The surface this antibody covered was mostly helical, with a little loop at its edges. It offered a hydrophobic patch of methionine, tyrosine, leucine and alanine, and beside that a run of acidic side chains. It belonged to a SiaC family regulatory phosphoprotein domain-containing protein from Bacteroidota.

Here is the target sequence, which may be a single domain of that protein: MKSYSVNGTLVSPAVDFNIETRVLEISGYSRPENVRDFYFPLIQWLDDLNVFLVNNRSLNVSIEPFTFKFKFIYFNSSSAKFIYDIIIMLNNFQKDGFPMKIYWYYDADDDELREAGEELSDMANVPFFYVESKRE

And here is the starting design, an antibody Fv: VH: EVQLVQSGAEVKKPGSSVKVSCKASGGMFILYIISWVRQAPGQGLEWMGGISPLFETTNYAQKFQGRVTITADESTSTAYMELSSLRSEDTAVYYCARVRTRKLSIEIQSWGQGTLVTVSS VL: NFMLTQPHSVSESPGKTVTISCTRSSGSIGSNWVYWYQQRPGSAPTTVIYRNDKRPSGVPDRFSGSIDSSSNSASLTISGLKTEDEADYYCQSTDTSTNSIVFGGGTKLTVL

In silico complex, binder last:
């Protein structure tokens, strides 16, 4: 199973899914022209990771959790649909016995981003850790 | 804070339709679940149905199935409730409400100010 | 597919305590959280109790909620009644089988 990375742009997130550190991160702006083309590989990679972990369950005796970090500055409505799907997939990791900690980052002065995280957490019935970005 | 602002009062004739709007502000509309609740004069609260823009789904109370249509326009952050084949007993204040769904419950977070619809000849 | 039944009206003197019941017709009252709303004439409802027994910020501690599994009911209790408590009160729960909101019939509280 290989790590996955994508450089961020002014309209699409940076992605850093690191198998060795067990830290999975998506950051930046999300308003890509083709939202499905951007997110589908991420969803497929997460599905492949889940399949890999299930198939190697006897070798996966570590108690170290995976950490998933949502570090968005902004995301649009079409991205929200895929972000919700990702959250559901992360919950399935927990249901399959693979600990997953989910972190939602927001700037101190961005009440809308914090509230969006709370809405997604409630709709998915999946708890988040909320991390306020430090002030300048 | 989510604010819900509804369209103004309407006077309608029996047999016509009414479409009430509910404009949301203060958050990301795609994530809202909007319910509609009515209250006839001197009567209690009655749930009519709701919409989830994220899931692209609607749910209607059985009493209103076939007469109510609830829609949402993401570009204007506005939900709509249309009630057709109006009768005098449809005279009521119509409220929109933003709700959250949890595993065990539907929780009302905020209410619109209400829209009086009067059905009279 | 259940109903919530409330008394039509209750009345009590200032300084006294009133309890408004909310009885669930089928299934357990404990299956879904109960919410309580206060409504004054001409205004939208406002929450006074959420998730059975919790008060939102700004709601006085003389408002309390409870659940009684033996009578299959919820209760809103208002102690130290004040004239400004005169309003209509509604309980609300959820029918998870139809994913719908269920309101009680409402109770008019008169403070004499």

Residues are numbered sequentially along each chain, and those of the binder carry the label VH or VL. Every structure and every effect on binding described here came from computation, and none was measured.

At the start, the first VH loop lay against the target's Phe75, Ser77 and the helix from Ala116 to Met123. The second met Lys81, Tyr84 and Met123, and the third set arginines against Glu115, Glu119 and Asp122.

## Trial 1: VH position 100

Let's begin with VH arginine 100 to lysine. The arginine, in the third loop, formed salt bridges with the target's Glu119 and Asp122. After this change, the predicted interface was plausibly as stable as before, so the starting design stayed. Lysine made both bridges too, which suggests that either positive side chain could serve these acids.

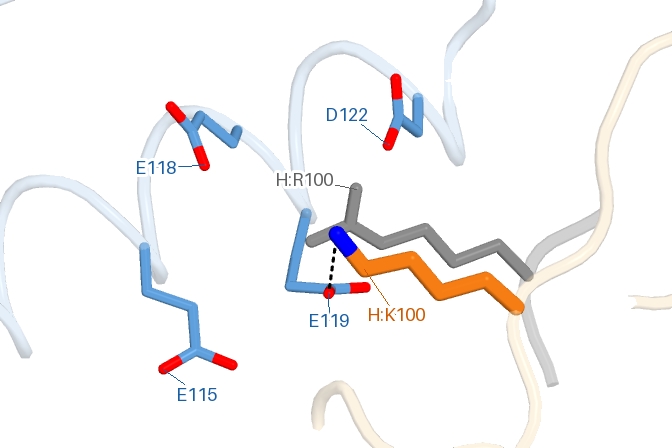
VH arginine 100 to lysine, with the old side chain in gray, the new one in orange, and target residues Glu115, Glu118, Glu119 and Asp122 in blue. In every panel, a dashed line is a polar contact in that particular model; the discussion ignores those that don't recur across predictions.

## Trial 2: VH position 32

In the first loop, VH tyrosine 32 to leucine replaced a residue that had no lasting contact with the target. Here, predicted binding got better, and this became the best design so far.

The leucine made no lasting contact either. VH Met28 now reached the target's Asn76, but it had done so in the first trial without benefit, so the contacts don't explain the gain.

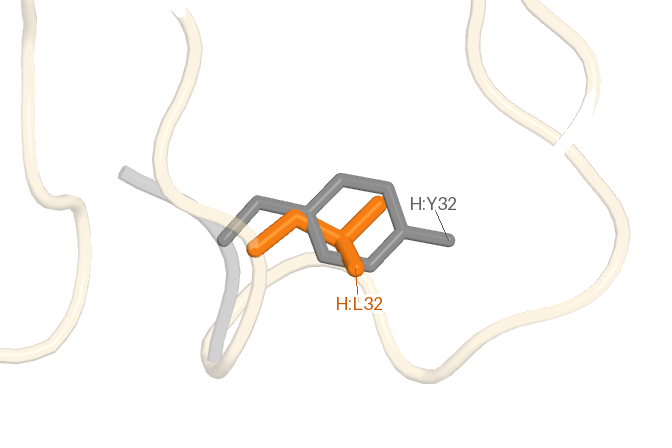
VH tyrosine 32 to leucine, with no target residue near enough to be drawn.

## Trial 3: VH position 55

Over in the second loop, VH phenylalanine 55 to leucine took away a ring that rested against the target's Tyr84. In this variant, modelled recognition of the target was better, and the change was carried forward. Leucine held on to Tyr84 and also touched Met123. A smaller, branched side chain probably fitted this hydrophobic patch more comfortably than a flat ring did.

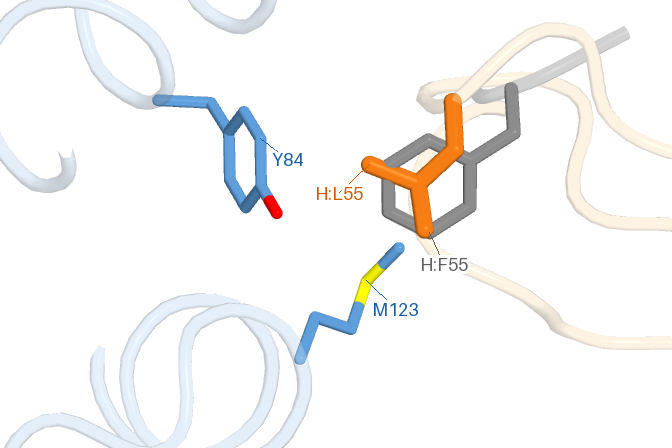
VH phenylalanine 55 to leucine, beside target Tyr84 and Met123.

## Trial 4: VH position 102

Next came VH arginine 102 to proline, in the third loop. This arginine had originally formed a salt bridge with the target's Asp122, though in the best design so far it only grazed that residue. The change greatly strengthened predicted binding, and it was kept.

Proline sat against Asp122, and its neighbour VH Thr101 formed a hydrogen bond to the backbone of that same aspartate. VH Leu31 and VH Ile33 regained contact with Met123, while VH Leu55 lost it and VH Arg100 gave up its bridge to Glu119. Proline's ring restricts the backbone, so it may have held the loop in a shape that suited the end of the target helix.

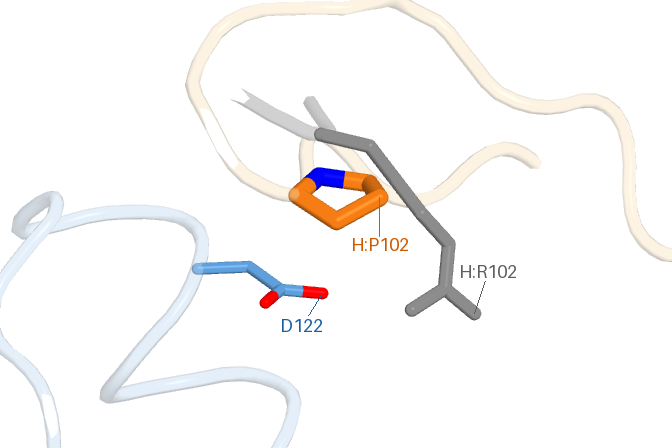
VH arginine 102 to proline, beside target Asp122.

## Trial 5: VH position 102

VH proline 102 to valine exchanged the ring lying on the target's Asp122 for a branched side chain of similar size. Basically, this pushed computed binding downward, and proline stayed.

Valine hardly reached Asp122. The hydrogen bond from VH Thr101 disappeared, as did the contacts of VH Leu31 with Met123 and VH Leu104 with Asn125. Being small and nonpolar was apparently not enough, which points again to backbone shape.

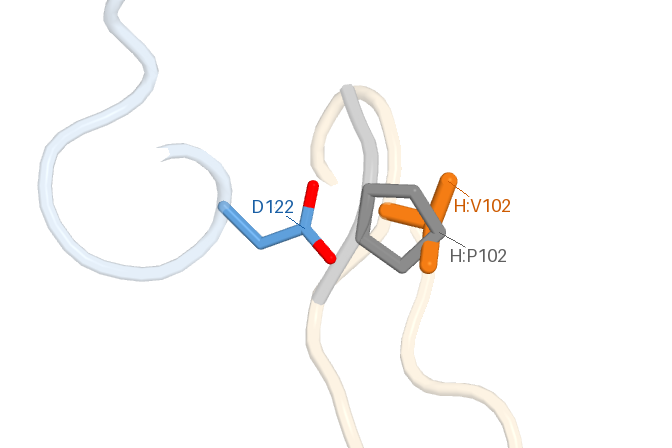
VH proline 102 to valine, beside target Asp122.

## Trial 6: VH position 31

Now consider VH leucine 31 to alanine. This first-loop leucine nestled among the target's Ala116, Glu119, Leu120 and Met123. In the alanine variant, the predicted bond with the target was weaker than in the best design so far, so leucine was retained.

Alanine only brushed Glu119 and Met123. VH Met28 also lost Asn76, although VH Leu55 picked up Met123. A lone methyl group was probably too short to cover the helix face that leucine had buried.

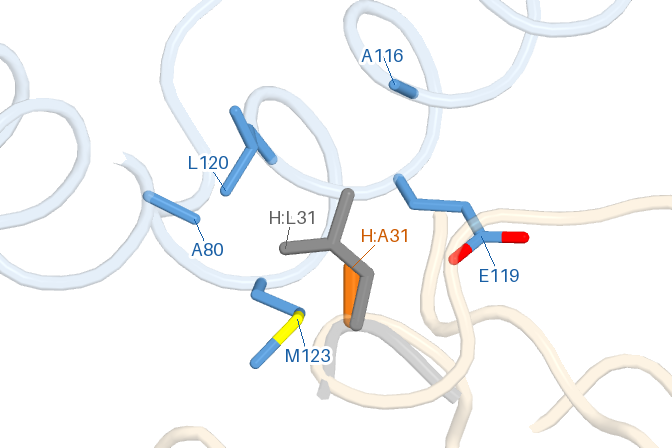
VH leucine 31 to alanine, among target Ala80, Ala116, Glu119, Leu120 and Met123.

## Trial 7: VH position 98

VH arginine 98 to tyrosine altered the base of the third loop, where the arginine made a salt bridge with the target's Glu119. The modelled interface afterwards was plausibly just as stable, and the change was not adopted. Tyrosine made a hydrogen bond to the same glutamate. Either that bond stood in for the bridge, or the bridge had contributed little to begin with.

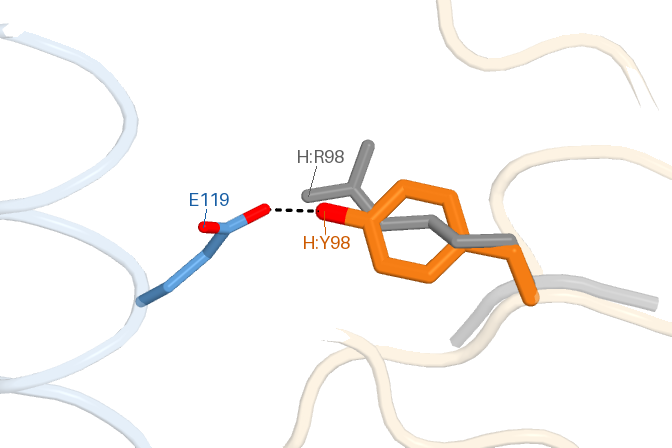
VH arginine 98 to tyrosine, beside target Glu119.

## Trial 8: VH position 104

Further along that loop, VH leucine 104 to asparagine put a polar amide where leucine had leaned on the target's Asn125. When it came to this change, predicted binding stayed about where it was, and the design kept its leucine. Asparagine scarcely touched Asn125, so close packing at this edge of the site seemed to matter little.

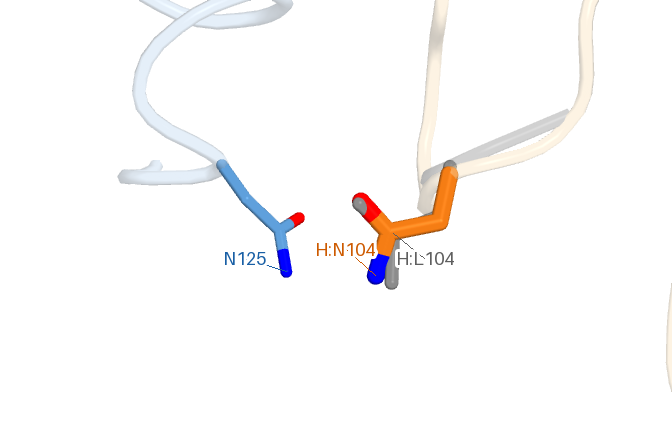
VH leucine 104 to asparagine, beside target Asn125.

## Trial 9: VH position 103

Next door, VH lysine 103 to leucine removed a positive charge from a residue that only skimmed the target's Asn125. In this variant, computed recognition of the target was poorer, and lysine remained.

Leucine skimmed Asn125 in much the same way, so the contacts offer no explanation. Perhaps the lysine was attracted to the acidic surface from a distance, or simply suited the surrounding water better.

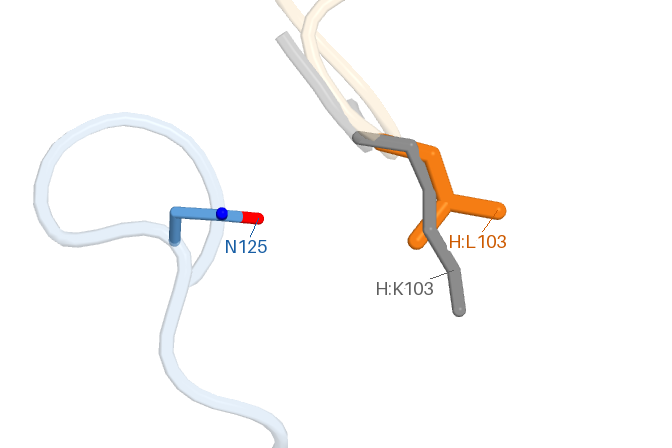
VH lysine 103 to leucine, beside target Asn125.

## Trial 10: VH position 102

With VH proline 102 to histidine, an aromatic, polar side chain replaced the proline resting on the target's Asp122. This change weakened predicted binding and was set aside.

Histidine made only glancing contact with Asp122. VH Arg100 recovered its bridge to Glu119, but VH Thr101 lost its hydrogen bond, VH Ile33 left Met123 and VH Leu104 left Asn125. Of the four residues seen at this position, only proline came with that hydrogen bond, which fits the idea that it shaped the loop.

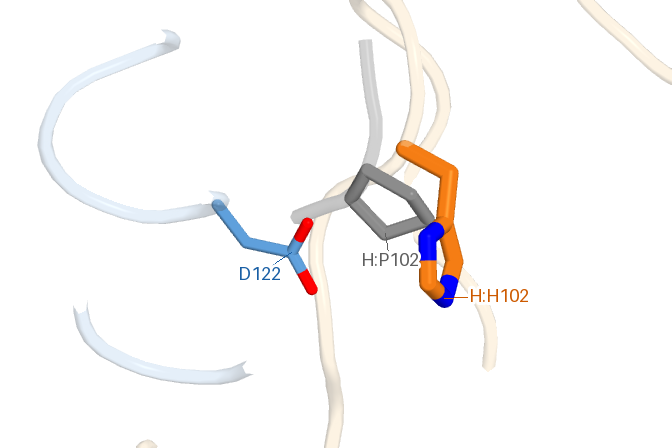
VH proline 102 to histidine, beside target Asp122.

## Trial 11: VH position 54

Back in the second loop, we come to VH leucine 54 to tyrosine. The leucine lay against the target's Ala80, Lys81, Tyr84 and Met123, spanning two helical stretches. Put simply, the change pushed predicted binding sharply downward, and leucine stayed.

Tyrosine still touched Lys81, Tyr84 and Met123, and even made a hydrogen bond to the Lys81 backbone, but it lost Ala80. Some contacts appeared elsewhere, yet VH Ile33 came off Met123 and VH Pro102 came off Asp122. The likely reading is that the ring was too bulky for this spot and shifted the binder, at a cost that new hydrogen bonds could not repay.

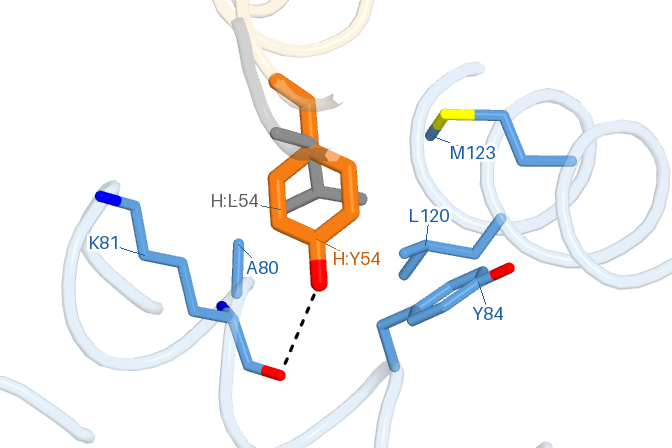
VH leucine 54 to tyrosine, among target Ala80, Lys81, Tyr84, Leu120 and Met123.

## Trial 12: VH position 28

VH methionine 28 to tyrosine changed a first-loop residue that lay on the target's Phe75 and Asn76. In this variant, the bond with the target was predicted to be about as strong as in the best design so far, and methionine was retained.

Tyrosine kept Phe75 and traded Asn76 for Glu112 and Ala116, while VH Leu31 also reached Phe75. There seemed to be room for a ring here, with one set of contacts worth about as much as the other.

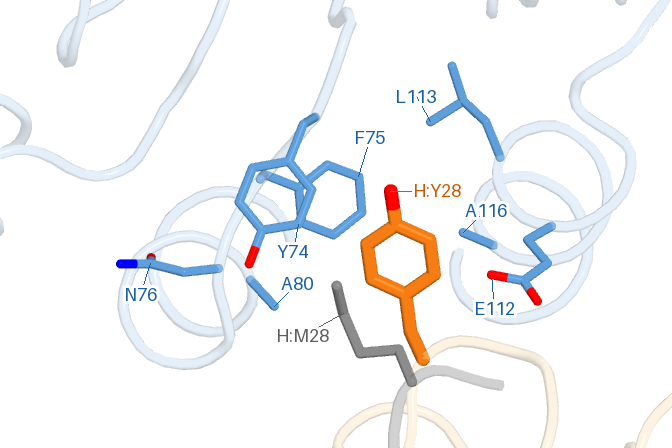
VH methionine 28 to tyrosine, with target residues including Phe75, Asn76, Glu112 and Ala116.

## Trial 13: VH position 98

VH arginine 98 to isoleucine put a hydrocarbon side chain in place of the one paired with the target's Glu119. This left modelled binding essentially as it was, and arginine stayed.

Isoleucine had no persistent contact with the target. So a salt bridge, a hydrogen bond and no contact at all fared alike at this position, suggesting that it contributed little. Salt bridges often gain barely more than their charges pay to shed water.

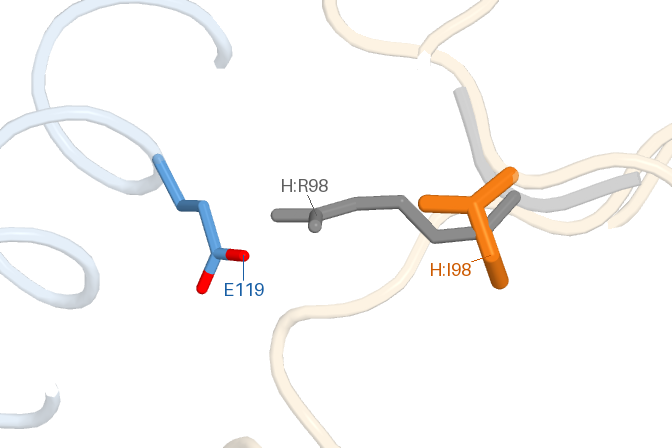
VH arginine 98 to isoleucine, near target Glu119.

## Trial 14: VL position 96

VL threonine 96 to serine trimmed a methyl group from a residue in the third VL loop that had no regular contact with the target. Basically, it moved predicted binding neither way, and it was not carried forward. Serine also stayed clear of the target, which probably explains the lack of effect.

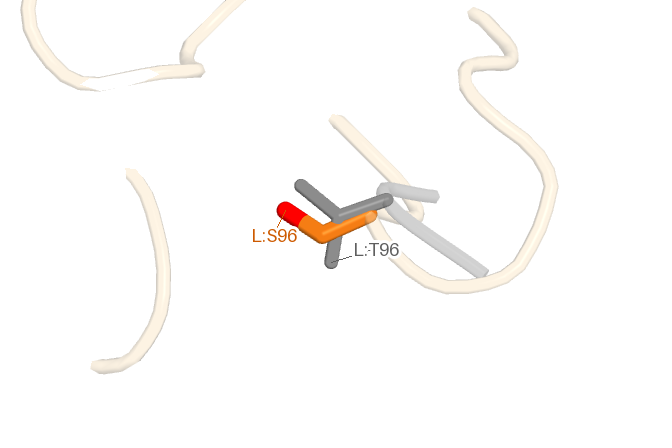
VL threonine 96 to serine, with no target residue close enough to show.

## Trial 15: VL position 56

VL proline 56 to alanine removed a ring from the second VL loop, again at a residue without lasting target contact. The computed bond with the target was about as strong as in the best design so far, and proline remained. Alanine did not engage the target either, so backbone stiffness here appeared unimportant to the interface.

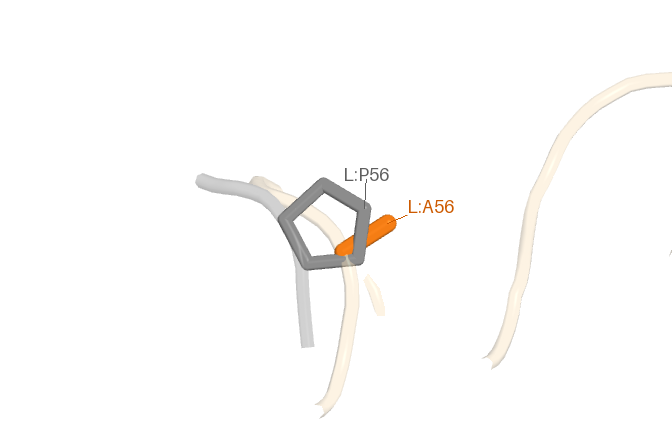
VL proline 56 to alanine, with no target residue near enough to appear.

## The resulting design

The best design overall carried three changes, all in VH: tyrosine 32 to leucine, phenylalanine 55 to leucine and arginine 102 to proline. It was predicted to bind far better than the start, and its interface was modelled with confidence.

Here is its sequence: VH: EVQLVQSGAEVKKPGSSVKVSCKASGGMFILLIISWVRQAPGQGLEWMGGISPLLETTNYAQKFQGRVTITADESTSTAYMELSSLRSEDTAVYYCARVRTPKLSIEIQSWGQGTLVTVSS VL: NFMLTQPHSVSESPGKTVTISCTRSSGSIGSNWVYWYQQRPGSAPTTVIYRNDKRPSGVPDRFSGSIDSSSNSASLTISGLKTEDEADYYCQSTDTSTNSIVFGGGTKLTVL

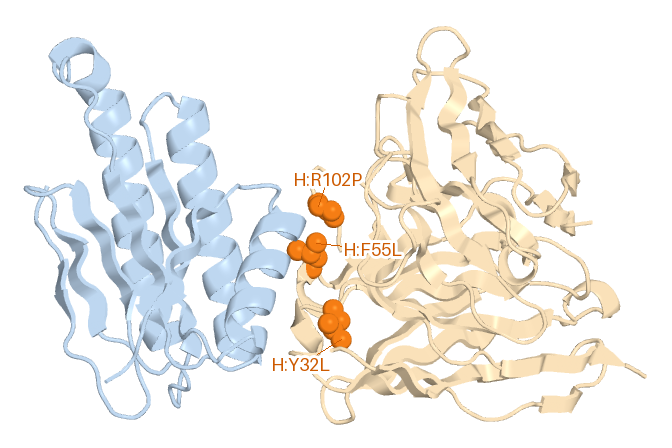
The whole final complex, with the target in pale blue, the binder in pale orange and the side chains that differ from the start as orange spheres.

So what did this target want from a binder? In the predictions, VH carried the interface, with medium-sized aliphatic side chains on the patch around the target's Tyr84 and Met123. Leucine was favored over alanine at VH 31, over phenylalanine at VH 55 and, strongly, over tyrosine at VH 54. Against the target's Asp122, the predictions favored proline at VH 102, accompanied by a hydrogen bond from VH Thr101 to the target backbone. They also preferred leucine at VH 32 and lysine at VH 103, for reasons the contacts left open.

Arginine and lysine served equally at VH 100, and the substitutions tried at VH 28, 98 and 104 and in VL made little difference. What the predictions argued against was shrinking VH Leu31, putting aromatic rings at VH 54 or 55, trading VH Lys103 for leucine, and replacing VH Pro102.